Target, a GST N-terminal domain-containing protein from Rhodobacterales: MMILYHAPYSRSSTMVTLLHELDAIDAVTIQPVTIQRPGNADTKRDSRNPHPEGKVPFLTAGDDTVRERAAIVIYLCQCFPQAGLGRNFGDPDYGRFLSWLCYYQGVVEPVLVAKFTQMENDALKSSFGNFSEMSRNISEGLADKDYLLGQISAADILMASPFMFFPDFCPDDAKIKAWVRRLSERPSFAKTAQYDKELMSPHH

Starting nanobody, numbered sequentially rather than by an antibody scheme: QLQLVESGGGLVQAGGSMRLSCAASGTIRYLQMGWHRQAPGKQRELVAKILGETTTYDDSVKGRFTISRDNTKNTVYLQMNSLKVEDTAVYYCAAGWFLDYGYQYWGQGTQVTVSS

Folding the sequences together gives this model.
């Protein structure tokens, strides 16, 4: 039995979107949990959340566990291969698929945090680059393609996720803007938004 | 848990000005802060938002409304100038962690009524 631990309007919302894209929403149990955020860091951790740091997303599959969005993306794409959103060892673009997922997790998020909290410095730039370098890398990676690997993959879903809900994060680049718009029109994002809205509607 | 309390609403004549305040019970320094409004019979809509120094406005209020924040007082403001009858709504303060989707914390709202 596979369980996705999820908080509404969080980075785990991208995993709910991925489950819709994989046609796997009914094959994975979604367990809503509460998490600590900057606005509620003093609250008690949710005992239902097995994540060792009380964060989301977290995936359990029998005795196995998966944390980190990039790892969960790879795991779910291998569990539900029929949608063709993953790449496996031996496939064309497998290395590029992994690289984009790791680039999101290890470079894009730190770059966005540094820029929008105004904590940029030479050490962070040397290690992760900056916003303009990130923007160039994405634009060049798209080249003349509609998606990062040519055909849509889970790499697009993860990489575009911050730009879809925060237009201020989206680079001022026509290729990137078109790519984000193209992804945002997919029904999976609207389904996720409705699900999260329902989770937040306790009838006061 | 973060609490948000709006104030400053009321009745104002068209063409007038009003300043809304949103007091937070904790630090807002690293949060995306926003003002939303809901007119009778309509869905709640974003009016203005601020993250760091970056501000974004709905087209209907650009040039008339200004969002600002004071992190030392944990307070967000909405300065509303050149008010129109169409600006009549309940105005809600909202906060969210900027790497997550949407807003996770909401105030109870303050009524703004613009009379002709």
């Amino acid at each position: 039995m596979m369980i996705l631990y999820h908080a509404p309007y969080s980075r785990s919302s991208t995993m709910v979107t991925l489950l819709h894209e994989l046609d796997a929403i009914d094959a994975v149990t979604i367990q809503p949990v509460t998490i600590q955020r900057p606005g509620n860091a003093d609250t008690k951790r949710d005992s239902r959340n097995p994540h060792p740091e009380g964060k989301v997303p977290f995936l359990t599959a029998g005795d196995d566990t998966v944390r980190e969005r990039a790892a969960i993306v790879i795991y779910l794409c291998q569990c539900f291969p029929q949608a063709g959103l993953g790449r496996n060892f031996g496939d064309p673009d497998y290395g590029r698929f992994l690289s984009w997922l790791c680039y999101y997790q290890g470079v894009v998020e730190p770059v966005l945090v540094a820029k929008f909290t105004q904590m940029e410095n030479d050490a962070l730039k040397s290690s992760f680059g900056n916003f303009s370098e990130m923007s160039r890398n994405i634009s060049e990676g798209l080249a003349d393609k509609d998606y990062l690997l040519g055909q849509i993959s889970a790499a697009d879903i993860l990489m575009a996720s911050p730009f879809m809900f925060f237009p201020d994060f989206c680079p001022d680049d026509a290729k990137i803007k078109a790519w984000v718009r193209r992804l945002s029109e997919r029904p999976s994002f609207a389904k996720t938004a409705q699900y999260d809205k329902e989770l937040m509607s306790p009838h006061h | 848990q973060l609490q948000l309390v709006e104030s400053g609403g009321g009745l104002v004549q068209a063409g007038g000005s009003m300043r809304l305040s949103c007091a937070a019970s904790g630090t807002i320094r690293y949060l995306q802060m926003g003002w939303h409004r809901q007119a009778p019979g309509k869905q709640r809509e974003l009016v203005a938002k601020i993250l760091g120094e970056t501000t974004t406005y709905d087209d209907s209020v650009k040039g008339r409304f200004t969002i600002s924040r004071d992190n030392t007082k944990n307070t967000v403001y909405l300065q509303m100038n050149s008010l129109k009858v169409e600006d009549t709504a309940v105005y809600y303060c909202a906060a969210g962690w900027f790497l997550d989707y949407g807003y996770q914390y909401w105030g109870q709202g303050t009524q703004v009524t613009v009379s002709s």

The site combined a largely polar stretch of the target (Tyr9 to Arg11, Arg37 to Asn40) with a hydrophobic patch (Val113, Phe116, Phe165, Phe166, Phe169) edged by Gln118 and Asp168. The binder's CDR1 (around position 30) and CDR3 (around 100) reached both, while CDR2 (around 52) lay at the patch's edge. All structures and binding changes here were computed, not measured. Each mutant was made from the template, the best design up to that point.

Mutant 1 paired Leu31Phe with Gly52Arg. Leu31 had rested on target Pro38, and Gly52 had grazed Phe116. The pair improved predicted affinity and became the template. Phe31 kept its contact, while Arg52 lay against target Phe116 and Gln118 and hydrogen-bonded to both, probably filling space that glycine left empty.

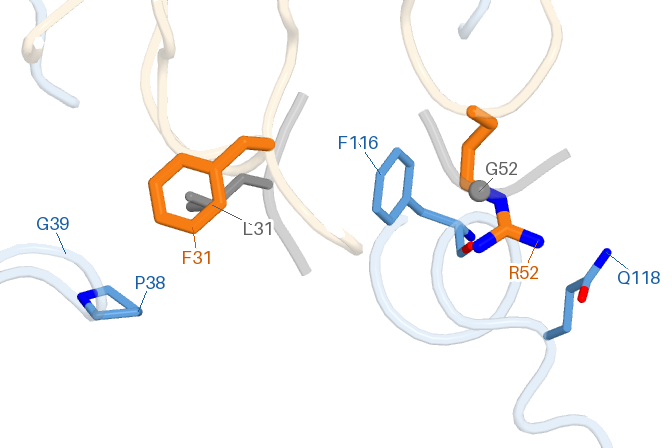
Gly52Arg and Leu31Phe near target Pro38, Phe116 and Gln118, with old side chains gray, new ones orange and target residues blue. Here and below, any dashes link polar atoms that lie close in one sampled model; some don't hold up in repeat predictions, and the text doesn't count them.

Mutant 2 carried Phe98Glu and Tyr105Gln, replacing rings that touched target Phe116 and Gly39/Asn40, respectively. Here predicted binding fell sharply. No reliable pose emerged, though a charge beside the hydrophobic patch was a plausible cause.

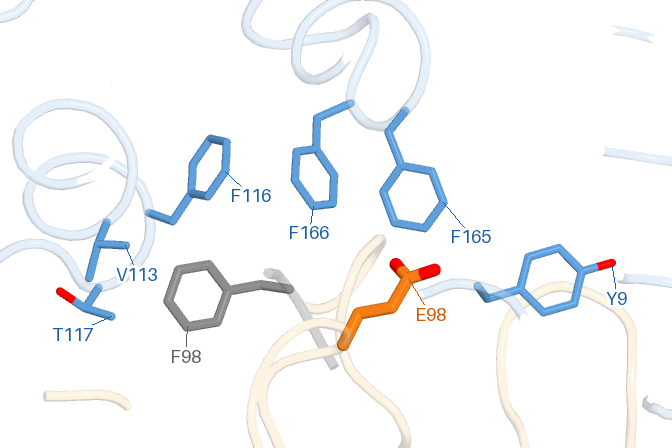
Phe98Glu near target Val113, Phe116 and Phe166.

Mutant 3 combined Arg29Leu, at a residue skimming target Phe116, with Arg52Asp, at one bonded to Phe116 and Gln118. The computed result was a loss in affinity. Leu29 made no steady contact and Asp52 hardly reached either partner, suggesting aspartate was too short.

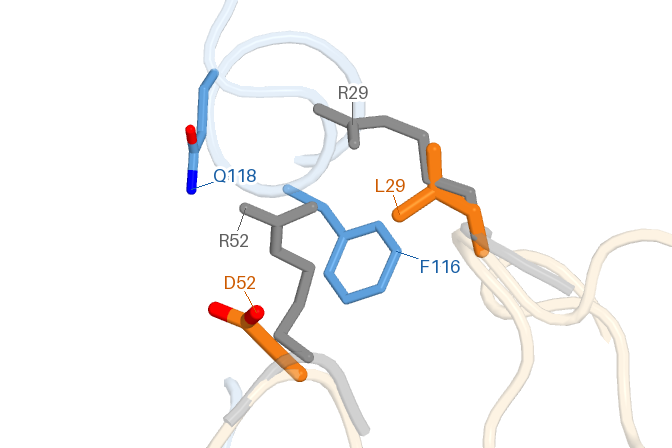
Arg52Asp and Arg29Leu near target Phe116 and Gln118.

Mutant 4 introduced Phe98Val and Leu99Gln. Phe98 had touched target Phe116, and Leu99 had touched Arg11 and Val113. Relative to the template, modelled binding deteriorated greatly, with no dependable pose. CDR3 may have lost too much hydrophobic surface.

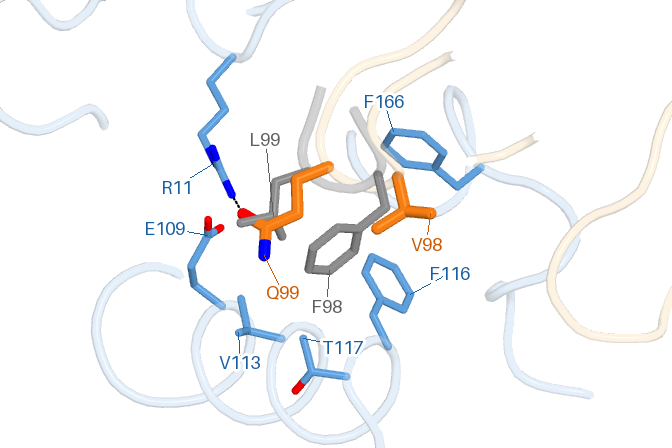
Leu99Gln and Phe98Val near target Arg11, Val113 and Phe116.

Mutant 5 carried Gln32Leu, Glu53Thr and Tyr103Leu. Gln32 had brushed target Phe166, Tyr103 had brushed Tyr9 and Met200, and Glu53 had no steady partner. Per the model, the set boosted affinity, and it became the template. Leu32 settled against target Phe166, while the other two positions kept their marginal roles. Leucine plausibly suited that ring better than an amide, although its effect was not isolated.

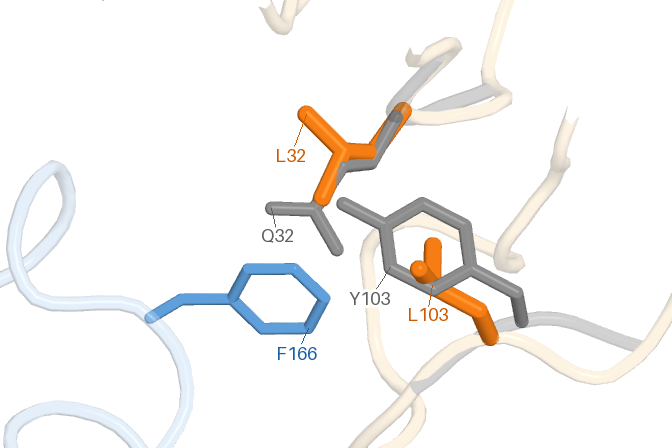
Tyr103Leu and Gln32Leu, with target Phe166.

Mutant 6 paired Tyr101Leu with Tyr105Gln. Tyr101 had nestled among target Ser10, Arg11, Ser161, Pro162 and Phe165, hydrogen-bonding to Arg69 and the Tyr9 backbone; Tyr105 had engaged Arg37 and Asn40. The pair greatly weakened predicted affinity. Leu101 retained only target Ser10, Arg11 and Ser161, and Gln105 scarcely reached Asn40, so both rings' reach was probably missed.

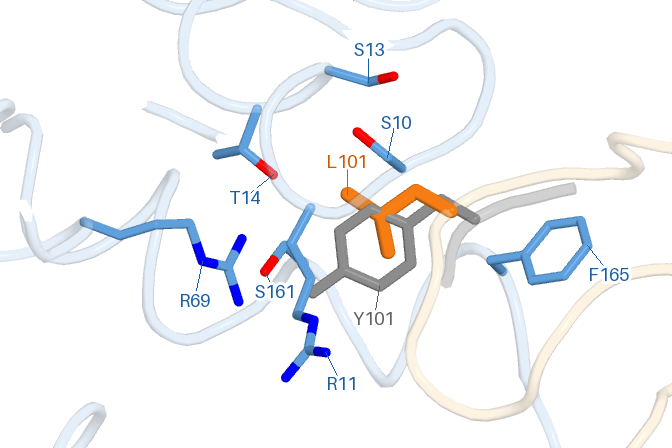
Tyr101Leu near target Arg11, Arg69, Ser161 and Phe165.

Mutant 7 carried Leu32Ile and Thr54Arg, at residues touching target Phe166 and grazing Asp168, respectively. Here predicted binding held about steady, and the template stayed. Ile32 kept its contact and Arg54 formed a salt bridge with target Asp168. The contacts did not explain why this brought no gain.

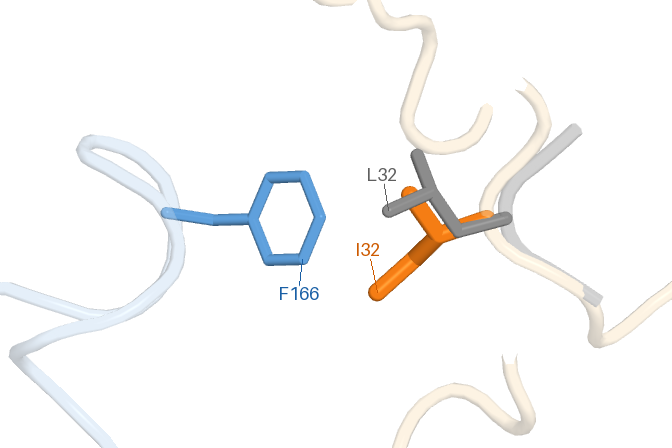
Leu32Ile beside target Phe166.

Mutant 8 combined Phe31Tyr, Asp100Glu and Leu103Lys. Asp100 had formed salt bridges with target Arg11 and Arg37 and bonded to the Arg11 backbone; the other two made only glancing contacts. The prediction read as a large loss in affinity. The pose shifted, Tyr31 bonded to the target Pro38 backbone, Lys103 met Tyr9, and Glu100 held only Arg37. The longer acid perhaps fitted poorly despite its unchanged charge.

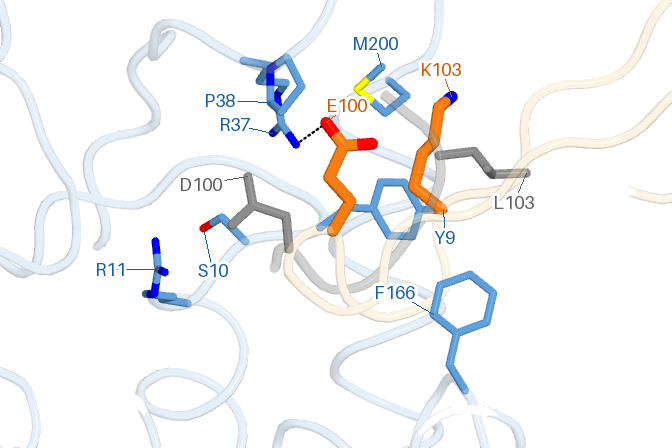
Asp100Glu and Leu103Lys near target Tyr9, Arg11 and Arg37.

Mutant 9 introduced Arg52Gly and Tyr105Leu, replacing residues hydrogen-bonded to target Gln118 and Asn40, respectively. Modelled binding fell far below the template's. Gly52 just grazed target Gln118 and Leu105 lay on Gly39. Losing both hydrogen bonds probably contributed.

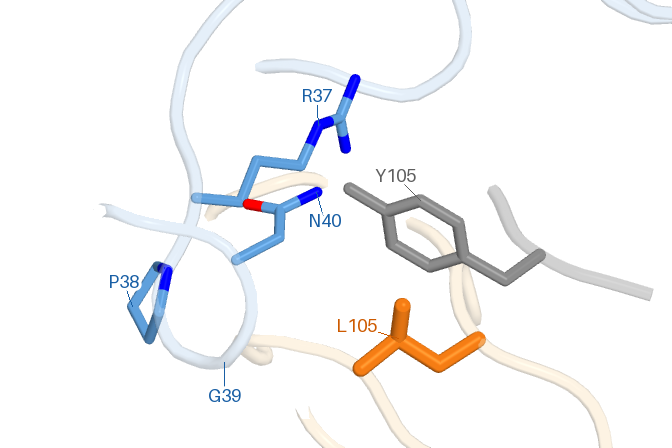
Tyr105Leu near target Arg37, Gly39 and Asn40.

Mutant 10 paired Trp97Tyr with Asp100Asn. Trp97 had covered target Arg37 and Pro38, and Asp100 had bridged Arg11 and Arg37. Per the model, affinity dropped steeply. No trustworthy pose remained, but removing the charge between two arginines was a likely factor.

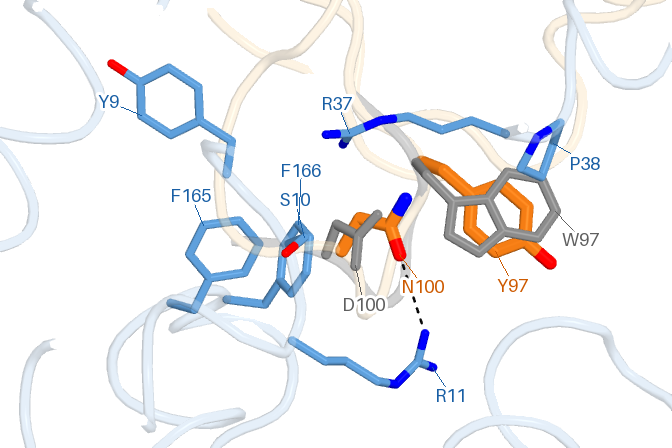
Asp100Asn and Trp97Tyr near target Arg11, Arg37 and Pro38.

Mutant 11 carried Leu51Val, Phe98Ile and Gln104Trp. Leu51 and Phe98 had shared target Phe116, and Gln104 had bonded to the Tyr9 backbone. The set greatly weakened predicted affinity. In a shifted pose, Ile98 found several hydrophobic partners, but Val51 lost target Phe169 and Trp104 had no steady contact. The new packing apparently could not offset the losses.

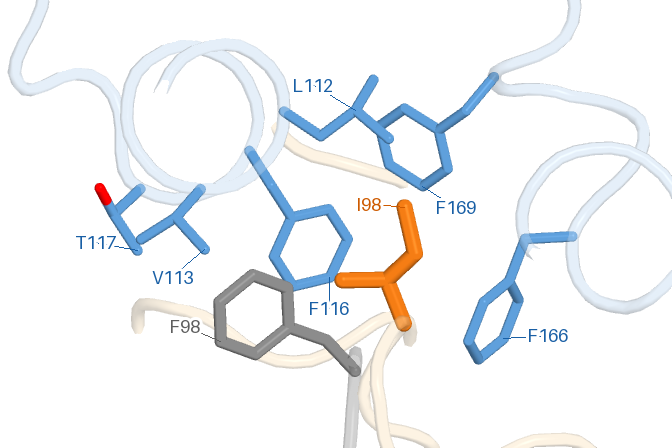
Phe98Ile near target Leu112, Phe116, Phe166 and Phe169.

Mutant 12 combined Leu51Ser and Tyr101Asp. Leu51 had touched target Phe116 and Phe169, and Tyr101 had spanned Ser10 to Phe165. Here predicted binding went down. Ser51 hydrogen-bonded to target Asp168 and Asp101 to Thr14, probably a poor exchange for the lost packing.

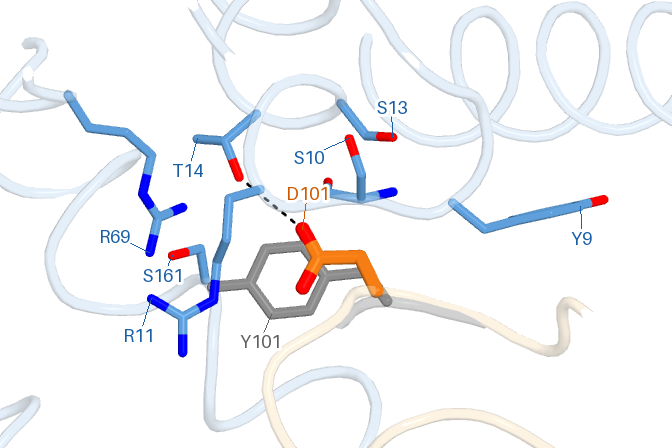
Tyr101Asp near target Tyr9, Ser10 and Thr14.

Mutant 13 introduced Thr54Tyr and Gln104Trp. Thr54 had skimmed target Asp168, and Gln104 had engaged Tyr9 and Arg37. The computed outcome was a loss in affinity. Tyr54 gained contacts with target Lys115, Phe116 and Gln118, but Trp104 again found no steady partner, suggesting the glutamine's contacts mattered more.

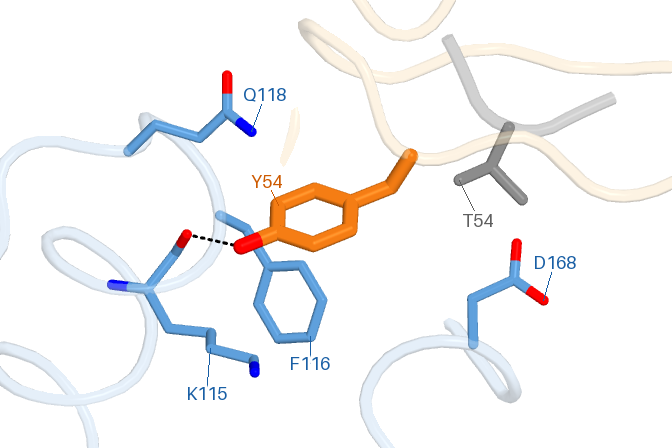
Thr54Tyr near target Lys115, Phe116 and Gln118.

Mutant 14 paired Asp100Asn with Tyr101Val, at neighbours that had gripped the target's Tyr9 to Arg11 stretch. Against the template, modelled binding deteriorated severely, and the pose was uncertain. Losing charge and ring together probably unseated CDR3.

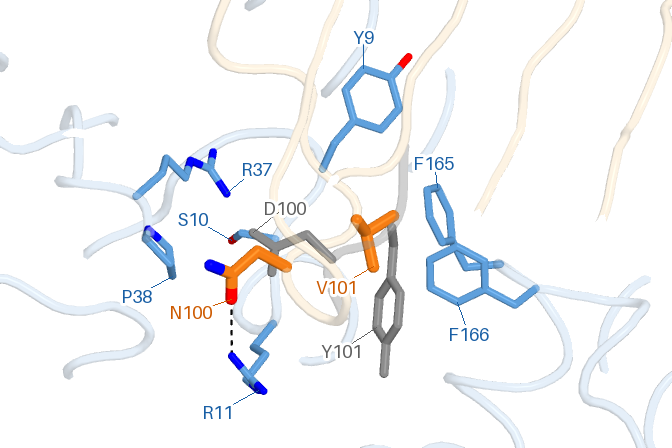
Tyr101Val and Asp100Asn near target Tyr9, Arg11 and Arg37.

Mutant 15 carried Gly96Lys and Leu99Phe. Gly96 had lacked a steady contact, and Leu99 had touched only target Arg11. Per the model, affinity rose, and this became the template. In a shifted pose, Lys96 lay on target Phe166 and bonded to the Phe165 backbone, while Phe99 reached Arg11, Glu109, Val113 and Phe116. Binder Lys49 also paired with target Asp168. Either larger side chain may have helped by filling unused space.

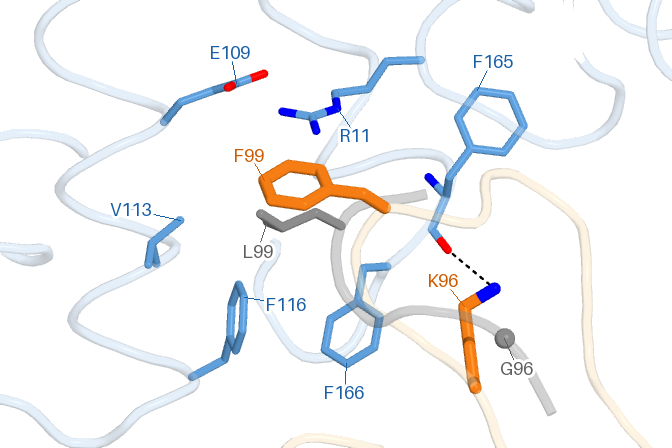
Leu99Phe and Gly96Lys near target Val113, Phe116, Phe165 and Phe166.

Mutant 16 combined Phe31Ile, Thr54Ile and Tyr101Asn. Phe31 had covered target Pro38 and Gly39, Thr54 had grazed Gln118, and Tyr101 had filled its niche beside Tyr9. Predicted affinity weakened. Ile54 changed little, Ile31 lost target Gly39, and Asn101 lost the Tyr9 backbone bond and much packing, probably because smaller side chains underfilled both sites.

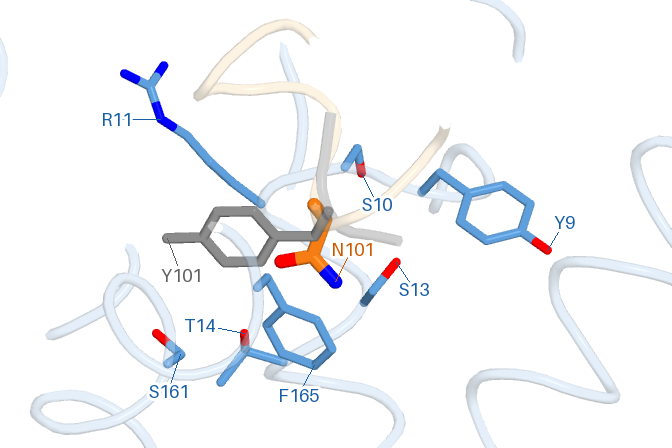
Tyr101Asn near target Tyr9, Ser10 and Phe165.

Mutant 17 introduced Leu51Phe and Lys96Arg. Leu51 had touched target Phe166 and Phe169, and Lys96 had engaged Phe165 and Phe166. Here predicted binding dropped sharply. Phe51 traded target Phe166 for Phe116, and Arg96 lacked the Phe165 backbone bond. The extra bulk may have crowded the patch.

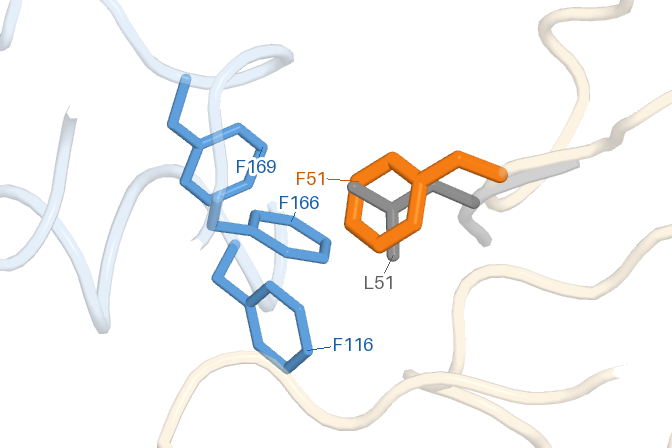
Leu51Phe near target Phe116, Phe166 and Phe169.

Mutant 18 paired Phe31Met with Phe98Ile. Phe31 had covered target Pro38 and Gly39; Phe98 had sat among Leu112, Phe116, Pro162, Phe166 and Phe169. The prediction was a large loss in affinity. Met31 only brushed target Pro38, and Ile98 kept just Phe116 and Phe169, suggesting neither could match a ring's coverage.

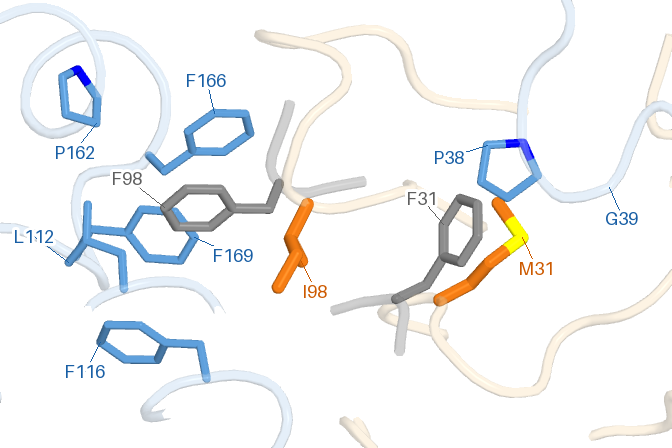
Phe98Ile and Phe31Met near target Pro38, Phe116, Phe166 and Phe169.

The best design overall was mutant 15: QLQLVESGGGLVQAGGSMRLSCAASGTIRYFLMGWHRQAPGKQRELVAKILRTTTTYDDSVKGRFTISRDNTKNTVYLQMNSLKVEDTAVYYCAAKWFFDYGLQYWGQGTQVTVSS

It carried Leu31Phe, Gln32Leu, Gly52Arg, Glu53Thr, Gly96Lys, Leu99Phe and Tyr103Leu. Its interface was modelled with confidence, and its predicted binding far exceeded the starting nanobody's.

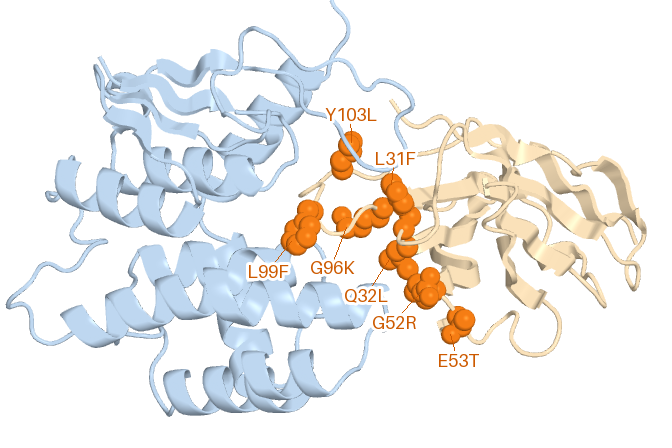
The final complex, with the target pale blue, the binder pale orange and substituted side chains as orange spheres.

The predictions favored an interface carried by CDR3, although substitutions always came in groups, leaving individual roles inferred. Against the target's hydrophobic patch, they favored binder phenylalanines at 98 and 99, leucines at 32 and 51 (isoleucine seemed tolerable at 32), and lysine at 96. Along the polar stretch, they favored binder Asp100 by the target's arginines, Tyr101 and Gln104 by Tyr9, and rings at 31, 97 and 105 by the Arg37 to Asn40 loop. Binder position 52 suited an arginine long enough to reach target Gln118. They argued against shrinking or charging the binder's rings at 98 and 101, neutralizing or lengthening Asp100, shortening Arg52, placing tryptophan at 104, or enlarging Leu51 and Lys96 together.